# Designing an antibody Fv against dynein light chain Tctex-type

Target, dynein light chain Tctex-type from Dictyostelium discoideum: MSTEIDQPFVVEEILTIIKEAVEISLQNTVYQHKQVPQWTQSIIDHSLKKISELNNKSYKYIVNCLIFQKTGAGFHTASSCLWDSANDGSCSYRWENKSMHCIISVFGCKI

Starting Fv, numbered sequentially along each chain: VH: QVQLVQSGAEVKKPGASVKVSCKASGYTFTRYAIHWVRQAPGQGLEWMGYIITSRDNPKYNEKFKGKATMTSDTSASTAYMELSSLRSDDTAVYYCARTSSTSLSFAYWGQGTTVTVSS VL: DIVMTQSPSTLSASVGDRVTITCKASQSVGNFLAWYQQKPGKAPKLLISDASNLQSGVPSRFSGSGSGTEFTLTISSLQPDDFATYFCQQDRSTPYTFGQGTKLEIK

Structure prediction before any mutation:
């Protein structure tokens, strides 16, 4: 039986990755509706690439990225997971500038 | 109810070594790194490095390479920092710290361990 | 290494005053800036993360602002419990670095 290295979900590693992904894509930008799909995809792709480099074969990951314009409207989001709380984990990062918010969440489930 | 509880104060002579412990509770120890921060008397705070506890894998501030050795024992939920070849300017309070789940800022701190090096 | 410079080093103020402490970074740290309060003999306490995110249990008279290279911590109406030393810290890149501190004293 091939034994995979069991590397737990480490919040600080994931959080470092997603903060960098946001900075690369959104630093010095102003909200532009036509650019948001490309920005969200770039953040997700960067995050997934860096997460794959952790060589954490015991986990599957979900990355969710929201970008929305500051208009004064209220916004609420929530998540709940029916999972193994001892092994599965998540973290999120909320970023903003003058024109927009960005929320990135990563969920890691041990398989 | 995350807690970081550190070992007690130490008085050492120059040339000796000291090992400070940081016992974590209230969370899954392997999910977070443990950082070490020092504060010399009347001085500011200096980040010394961290250890990724799940991998026993330290990263040091270059200033403290060769001085500090960071390790962890996952079965005891405890991180350690050893200071070698102590000098009087190693006299300081040494803190362990952990980030929150939403920022890289230090949301949780140990109570500090005073290490006094006197000749 | 990113150098964090606080001003002033010491600030004398009275209860009820509005107080502002400034932190400058030697290069851009984006929003990756924390503020800590420290009282004598105690560990630092995180007040604000990511430049402006107030931590749970921290009074609303504390606020943070800024991005890039310049940041401010503001106490809108100083209370007796607020006399302490304040540190900023960048968490964008290692080595993480702190400002030299601002001691807030009773006038």

All structures and binding effects described here are computed predictions, not measurements.

## The target's N-terminal loop and helix

Trial 1 combines heavy-chain R31N with light-chain F32Y and R92Y, and is predicted to bind more weakly than the starting design, which remains the baseline. Heavy-chain N31 keeps the backbone hydrogen bond to target V11 and adds one to the F9 backbone, but lacks the arginine's packing and its reach to A86 and D88. Light-chain Y32 adds contacts with target K19 and E23, while light-chain Y92 gives up a salt bridge to E23. That lost charge pair may contribute, though the changes are not tested separately here.

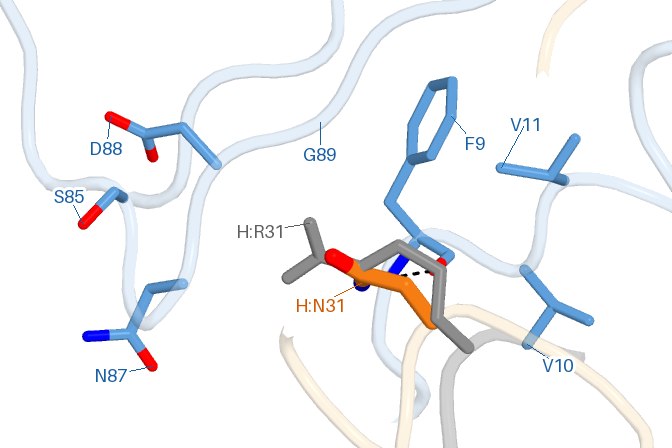
Heavy-chain R31N beside target F9, V11 and D88, with the old side chain in gray, the new one in orange and target residues in blue. In every panel, a dashed line is a polar contact in that particular model; the text goes by what most predictions agree on, which may be fewer bonds.

Trial 2 makes heavy-chain T99H and L104V together with light-chain D91W. The result is a predicted loss, and the changes are dropped. Heavy-chain H99 hydrogen-bonds to target E12 and rests against L15, but the shorter heavy-chain V104 no longer reaches E12. Light-chain W91 replaces a salt bridge to target K19 with a hydrogen bond from its own backbone. Removing a negative charge beside that lysine is a plausible cost, although any of the changes could be responsible.

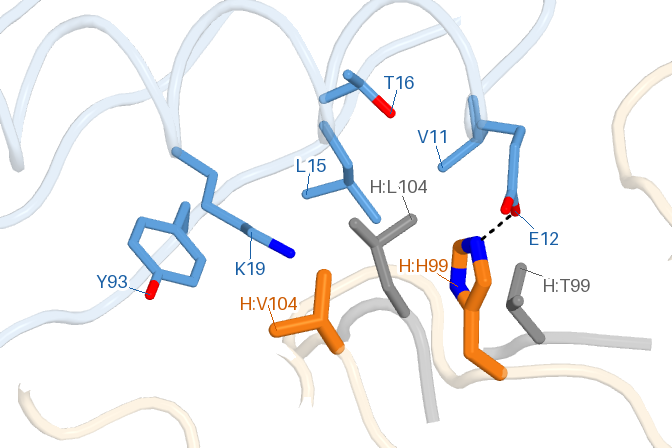
Heavy-chain L104V and T99H with target E12, L15 and K19.

In trial 3, heavy-chain R55T and S101V join light-chain N31R. The design underperforms in silico, so the baseline stands. Heavy-chain V101 gains contact with target C91, and light-chain R31 lies against target W95 and forms a salt bridge with E96. On the other side, heavy-chain T55 still touches target Q7 but loses the arginine's hydrogen bond to it and the salt bridge to E13. These polar contacts may be worth more than the new ones.

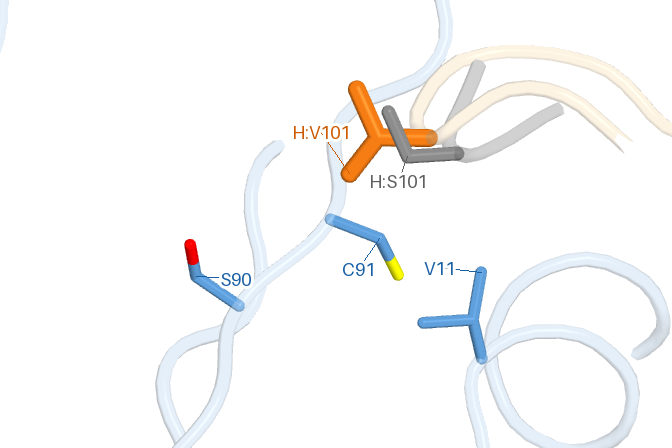
Heavy-chain S101V near target V11, S90 and C91.

Trial 4 brings together heavy-chain R31N and A33I with light-chain N31Q. It gives a slight predicted gain and becomes the baseline. Where the alanine touches only target E12, heavy-chain I33 also covers V10, while heavy-chain I52 loses its packing on V10 and E13. Heavy-chain N31 again bonds to the backbone of target F9 and V11, and light-chain Q31 loses the asparagine's bond to target E96 in this model. The larger hydrophobic side chain at heavy-chain position 33 may fill space usefully, but the gain belongs to the whole set.

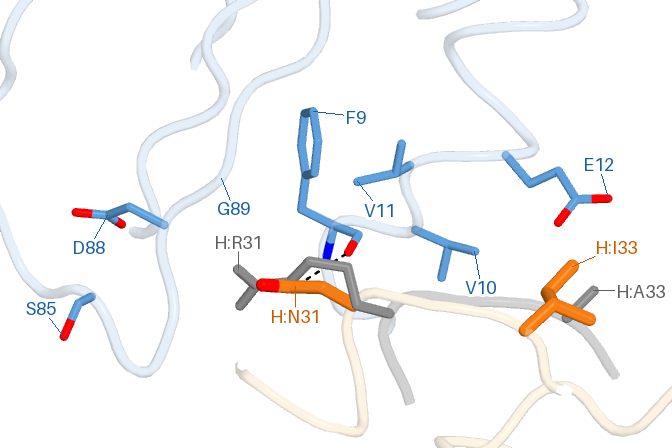
Heavy-chain R31N and A33I alongside target F9, V10, V11 and E12.

## The target's strand and the neighbouring helix face

Trial 5, heavy-chain T102Y, leaves predicted binding about the same and is not kept. Threonine and tyrosine both only graze target L15, S92 and Y93. The aromatic ring apparently finds no surface to settle against.

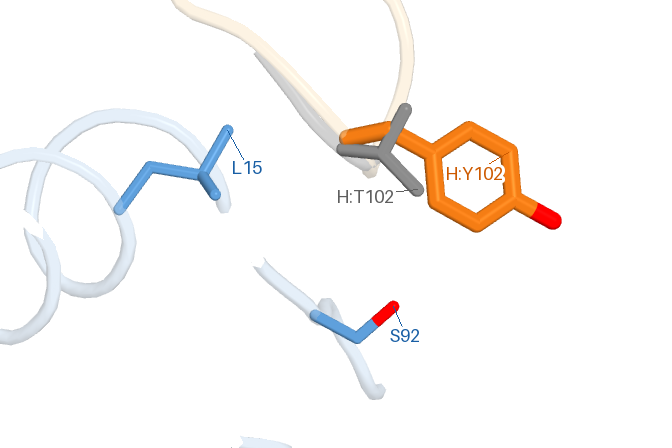
Heavy-chain T102Y near target L15 and S92.

Trial 6 pairs heavy-chain Y32F with light-chain F32S and R92Y. This design is predicted to bind more tightly, and all three changes enter the baseline. Heavy-chain F32 sits against target V11 just as the tyrosine does, so that contact does not need the hydroxyl. Light-chain S32 exchanges aromatic packing on target K19 for a hydrogen bond, and light-chain S52 picks up a bond to target E96. A small polar partner may suit the lysine better than a ring, though no trial isolates this. Light-chain Y92 again forfeits the salt bridge to target E23, so the set may be gaining in spite of that change.

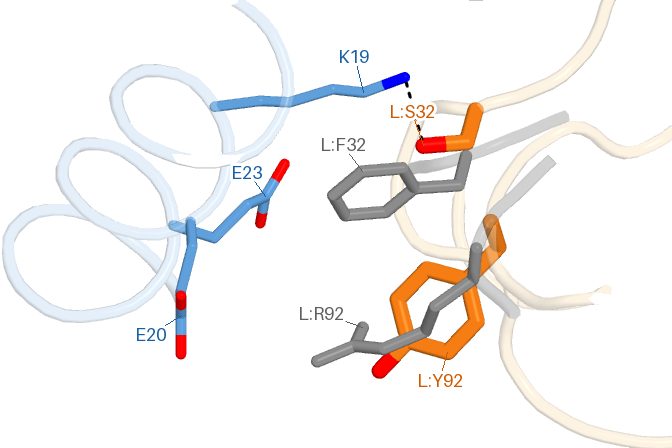
Light-chain F32S and R92Y with target K19, E20 and E23.

Heavy-chain S101N, in trial 7, outperforms the baseline in silico and is carried forward. Both residues make a backbone-to-backbone hydrogen bond with target S92, but the asparagine also bonds to the backbone of S90. Its amide reaches farther than the serine hydroxyl, which probably lets it engage more of the strand. No contacts shift elsewhere, which supports a local explanation.

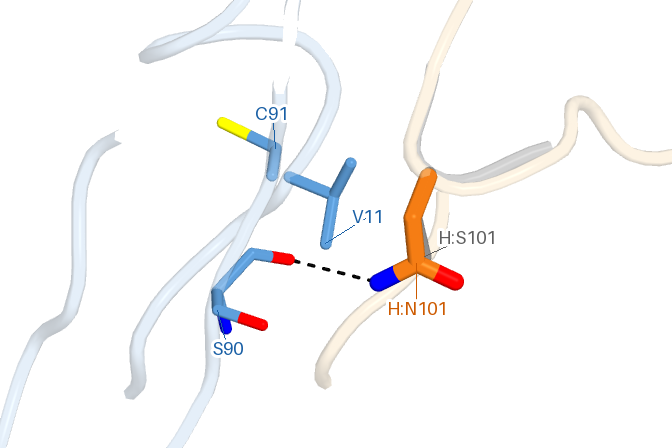
Heavy-chain S101N beside target V11, S90 and C91.

Trial 8 tests heavy-chain T99I and comes out about level in silico, so threonine stays. Either side chain lies against target E12. Around it, heavy-chain H35 loses its hydrogen bond to E12, heavy-chain S54 gains one to target Q7, and heavy-chain T28 moves its bond from the backbone of target S85 to A86. The position seems to tolerate another neutral, beta-branched residue without profiting from the added hydrophobicity.

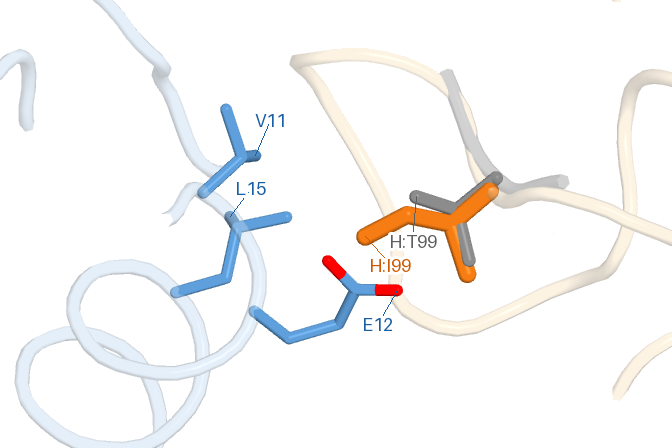
Heavy-chain T99I with target V11, E12 and L15.

## The light-chain loops on the side of target W95 and E96

Trial 9 restores the starting residue with light-chain Q31N. Predicted binding is essentially unchanged, and the baseline keeps glutamine. In the current baseline, light-chain Q31 bonds to the backbone of target E96, whereas the asparagine only brushes W95. Hydrogen bonds from heavy-chain N101 to target S90, light-chain S52 to target E96 and light-chain N53 to target R94 also disappear. The contacts do not explain why this costs so little.

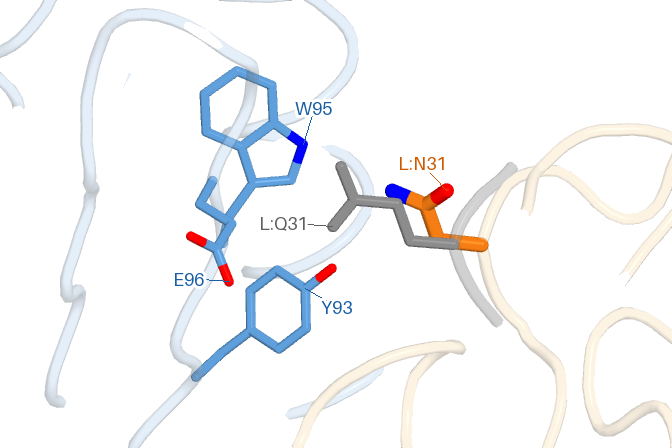
Light-chain Q31N near target Y93, W95 and E96.

With light-chain Q31I, trial 10 is predicted to bind more weakly and is set aside. The isoleucine side chain cannot hydrogen-bond to the backbone of target E96, and it makes only glancing contact with Y93 and W95. Target K19 also loses its salt bridge with light-chain D50 and its packing against heavy-chain L104. Since asparagine drops the E96 bond without penalty, the disturbance around K19, or a nonpolar group in a polar setting, is the likelier cause.

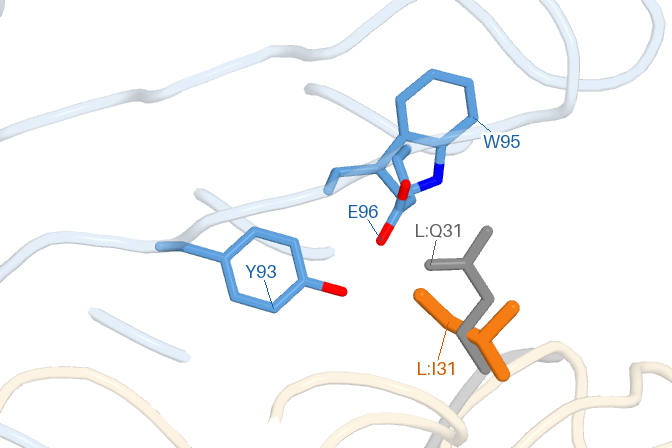
Light-chain Q31I near target Y93, W95 and E96.

## The strand at target S90 to S92 and the interface rim

Trial 11, heavy-chain N101Q, produces a slight predicted loss, and asparagine is retained. Glutamine preserves the bonds to the backbone of target S90 and S92 and even adds one to the S90 side chain. Elsewhere, light-chain D50 gains packing on target Y93, while heavy-chain R55 loses packing on target Q7 and light-chain N53 loses its bond to target R94. The longer, more flexible side chain may fit less comfortably, but the local contacts alone do not account for the result.

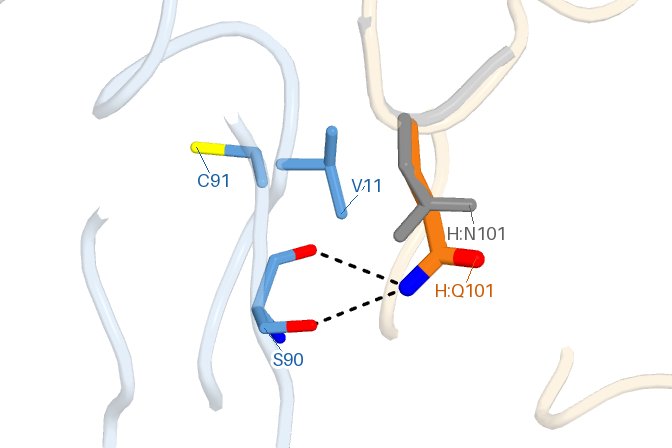
Heavy-chain N101Q beside target V11, S90 and C91.

Trial 12 introduces light-chain L54Q, with no appreciable change in predicted binding, and leucine stays. Neither residue makes lasting contact with the target, which fits the neutral result. Neighbouring light-chain N53 loses its bond to the backbone of target R94, suggesting that this bond matters little.

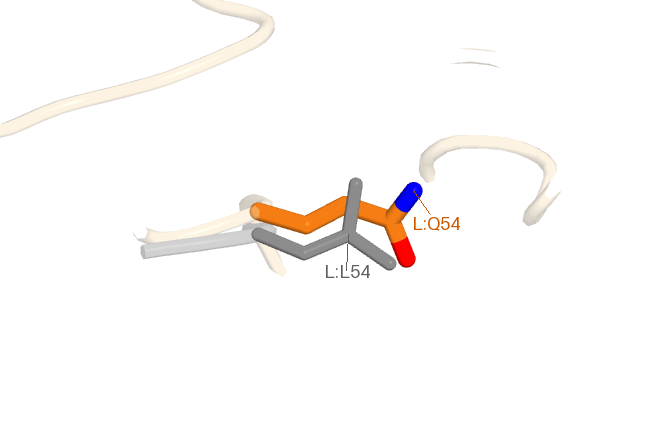
Light-chain L54Q, with no target residue close enough to be drawn.

In trial 13, heavy-chain T102S roughly matches the baseline in silico and is not adopted. Without the threonine's methyl group, packing against target S92 fades to a light touch. Heavy-chain N101 also loses its bond to target S90, so, as in trial 9, that bond may not be the whole of the asparagine's advantage. With serine, threonine and tyrosine all faring alike, heavy-chain position 102 appears permissive.

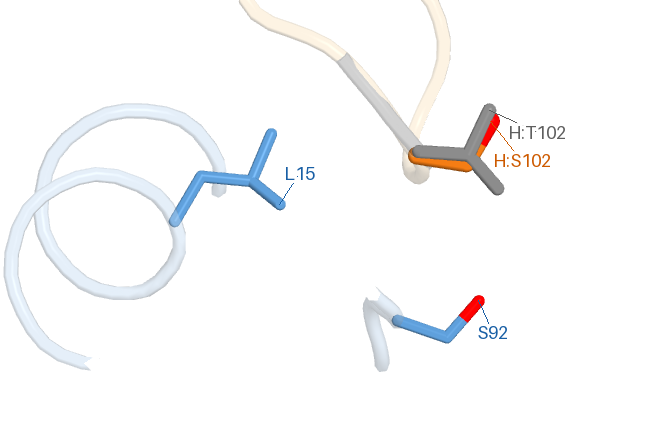
Heavy-chain T102S near target L15 and S92.

## The CDR3 loops against the helix and strand

Trial 14 makes the reversal light-chain Y92R. It is predicted to bind slightly more tightly and becomes the baseline. Tyrosine has no stable partner on the target, whereas arginine recovers the salt bridge to target E23, a natural match for a long, positively charged side chain. This single change suggests that the predicted gain in trial 6 comes from one or both of the other changes made there.

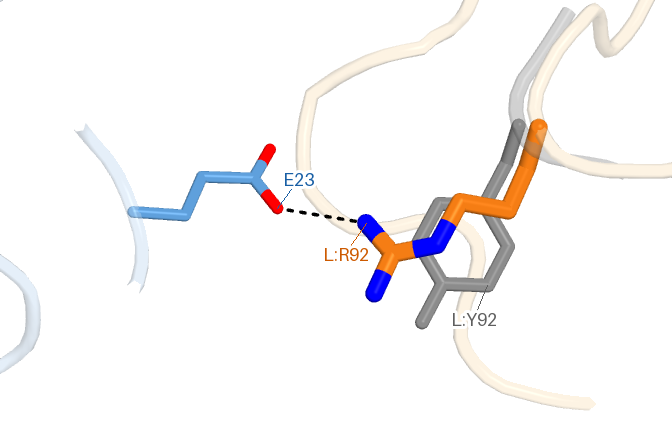
Light-chain Y92R with target E23.

Heavy-chain T99K, in trial 15, underperforms in silico and is dropped. Lysine keeps the contact with target E12 and adds a salt bridge to it. However, heavy-chain L104 loses its packing on E12, heavy-chain N101 comes away from target C91, and heavy-chain T30 from target P8. The long side chain may crowd the loop, or its charge may cost more to bury than the salt bridge repays. Both readings fit the tolerance for compact, neutral isoleucine here.

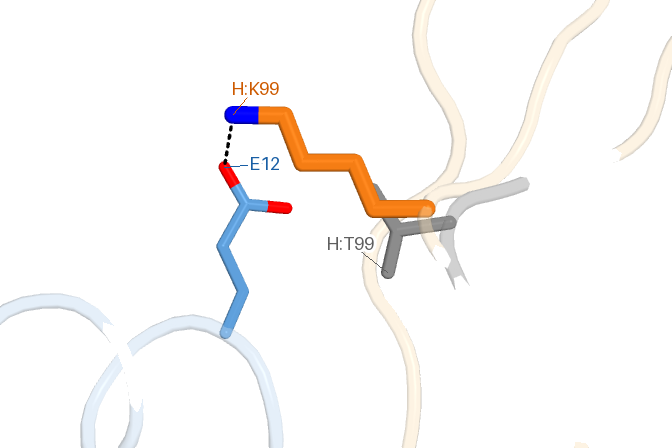
Heavy-chain T99K with target E12.

Trial 16 returns to the starting residue with heavy-chain N101S. The outcome is a predicted loss, so the baseline keeps asparagine. Serine holds the backbone bond to target S92 but gives up both the bond to S90 and the packing against C91, and light-chain S52 loses its bond to target E96. This agrees with trial 7 and suggests that serine is too short to engage the strand fully.

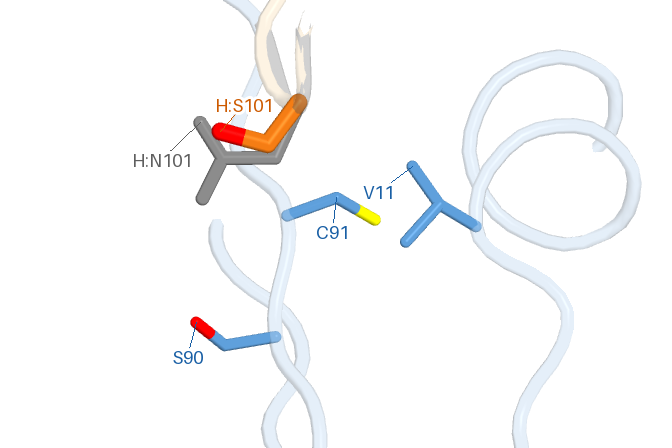
Heavy-chain N101S beside target V11, S90 and C91.

## The whole interface

The best design overall is the one from trial 14, which is predicted to bind far more tightly than the start and has a confidently modelled interface. It carries heavy-chain R31N, Y32F, A33I and S101N, with light-chain N31Q and F32S.

Final Fv: VH: QVQLVQSGAEVKKPGASVKVSCKASGYTFTNFIIHWVRQAPGQGLEWMGYIITSRDNPKYNEKFKGKATMTSDTSASTAYMELSSLRSDDTAVYYCARTSNTSLSFAYWGQGTTVTVSS VL: DIVMTQSPSTLSASVGDRVTITCKASQSVGQSLAWYQQKPGKAPKLLISDASNLQSGVPSRFSGSGSGTEFTLTISSLQPDDFATYFCQQDRSTPYTFGQGTKLEIK

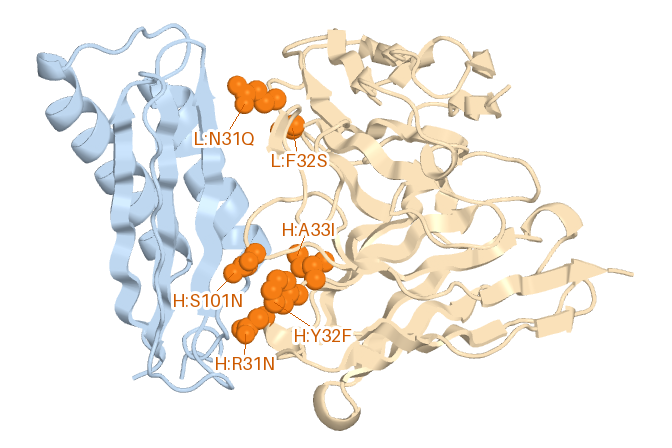
The whole final complex, with the target in pale blue, the binder in pale orange and the side chains that differ from the start as orange spheres.

Along the target's strand, the predictions favor asparagine at heavy-chain position 101, where it meets target S90, C91 and S92. This is the best-supported preference, with glutamine slightly behind and serine clearly so. Over target F9 to E12, they favor an amide at heavy-chain position 31 followed by hydrophobic residues at 32 and 33, although these are tested only in combinations. Heavy-chain L104 covers target E12, L15 and K19, and heavy-chain position 99 suits a compact, neutral residue.

For the charged residues of the helix, the favored design supplies polar partners: heavy-chain H35 for target E12, heavy-chain R55 for target E13, light-chain S32 and D50 for target K19, and light-chain R92 for target E23. Light-chain position 31 accepts either glutamine or asparagine, while the changes tried at heavy-chain 102 and light-chain 54 make little difference.

The predictions argue against isoleucine at light-chain position 31 and lysine at heavy-chain position 99, and more tentatively against removing the charges of heavy-chain R55 or light-chain D91. They favor new hydrogen bonds and salt bridges where the side chain also fits the space available.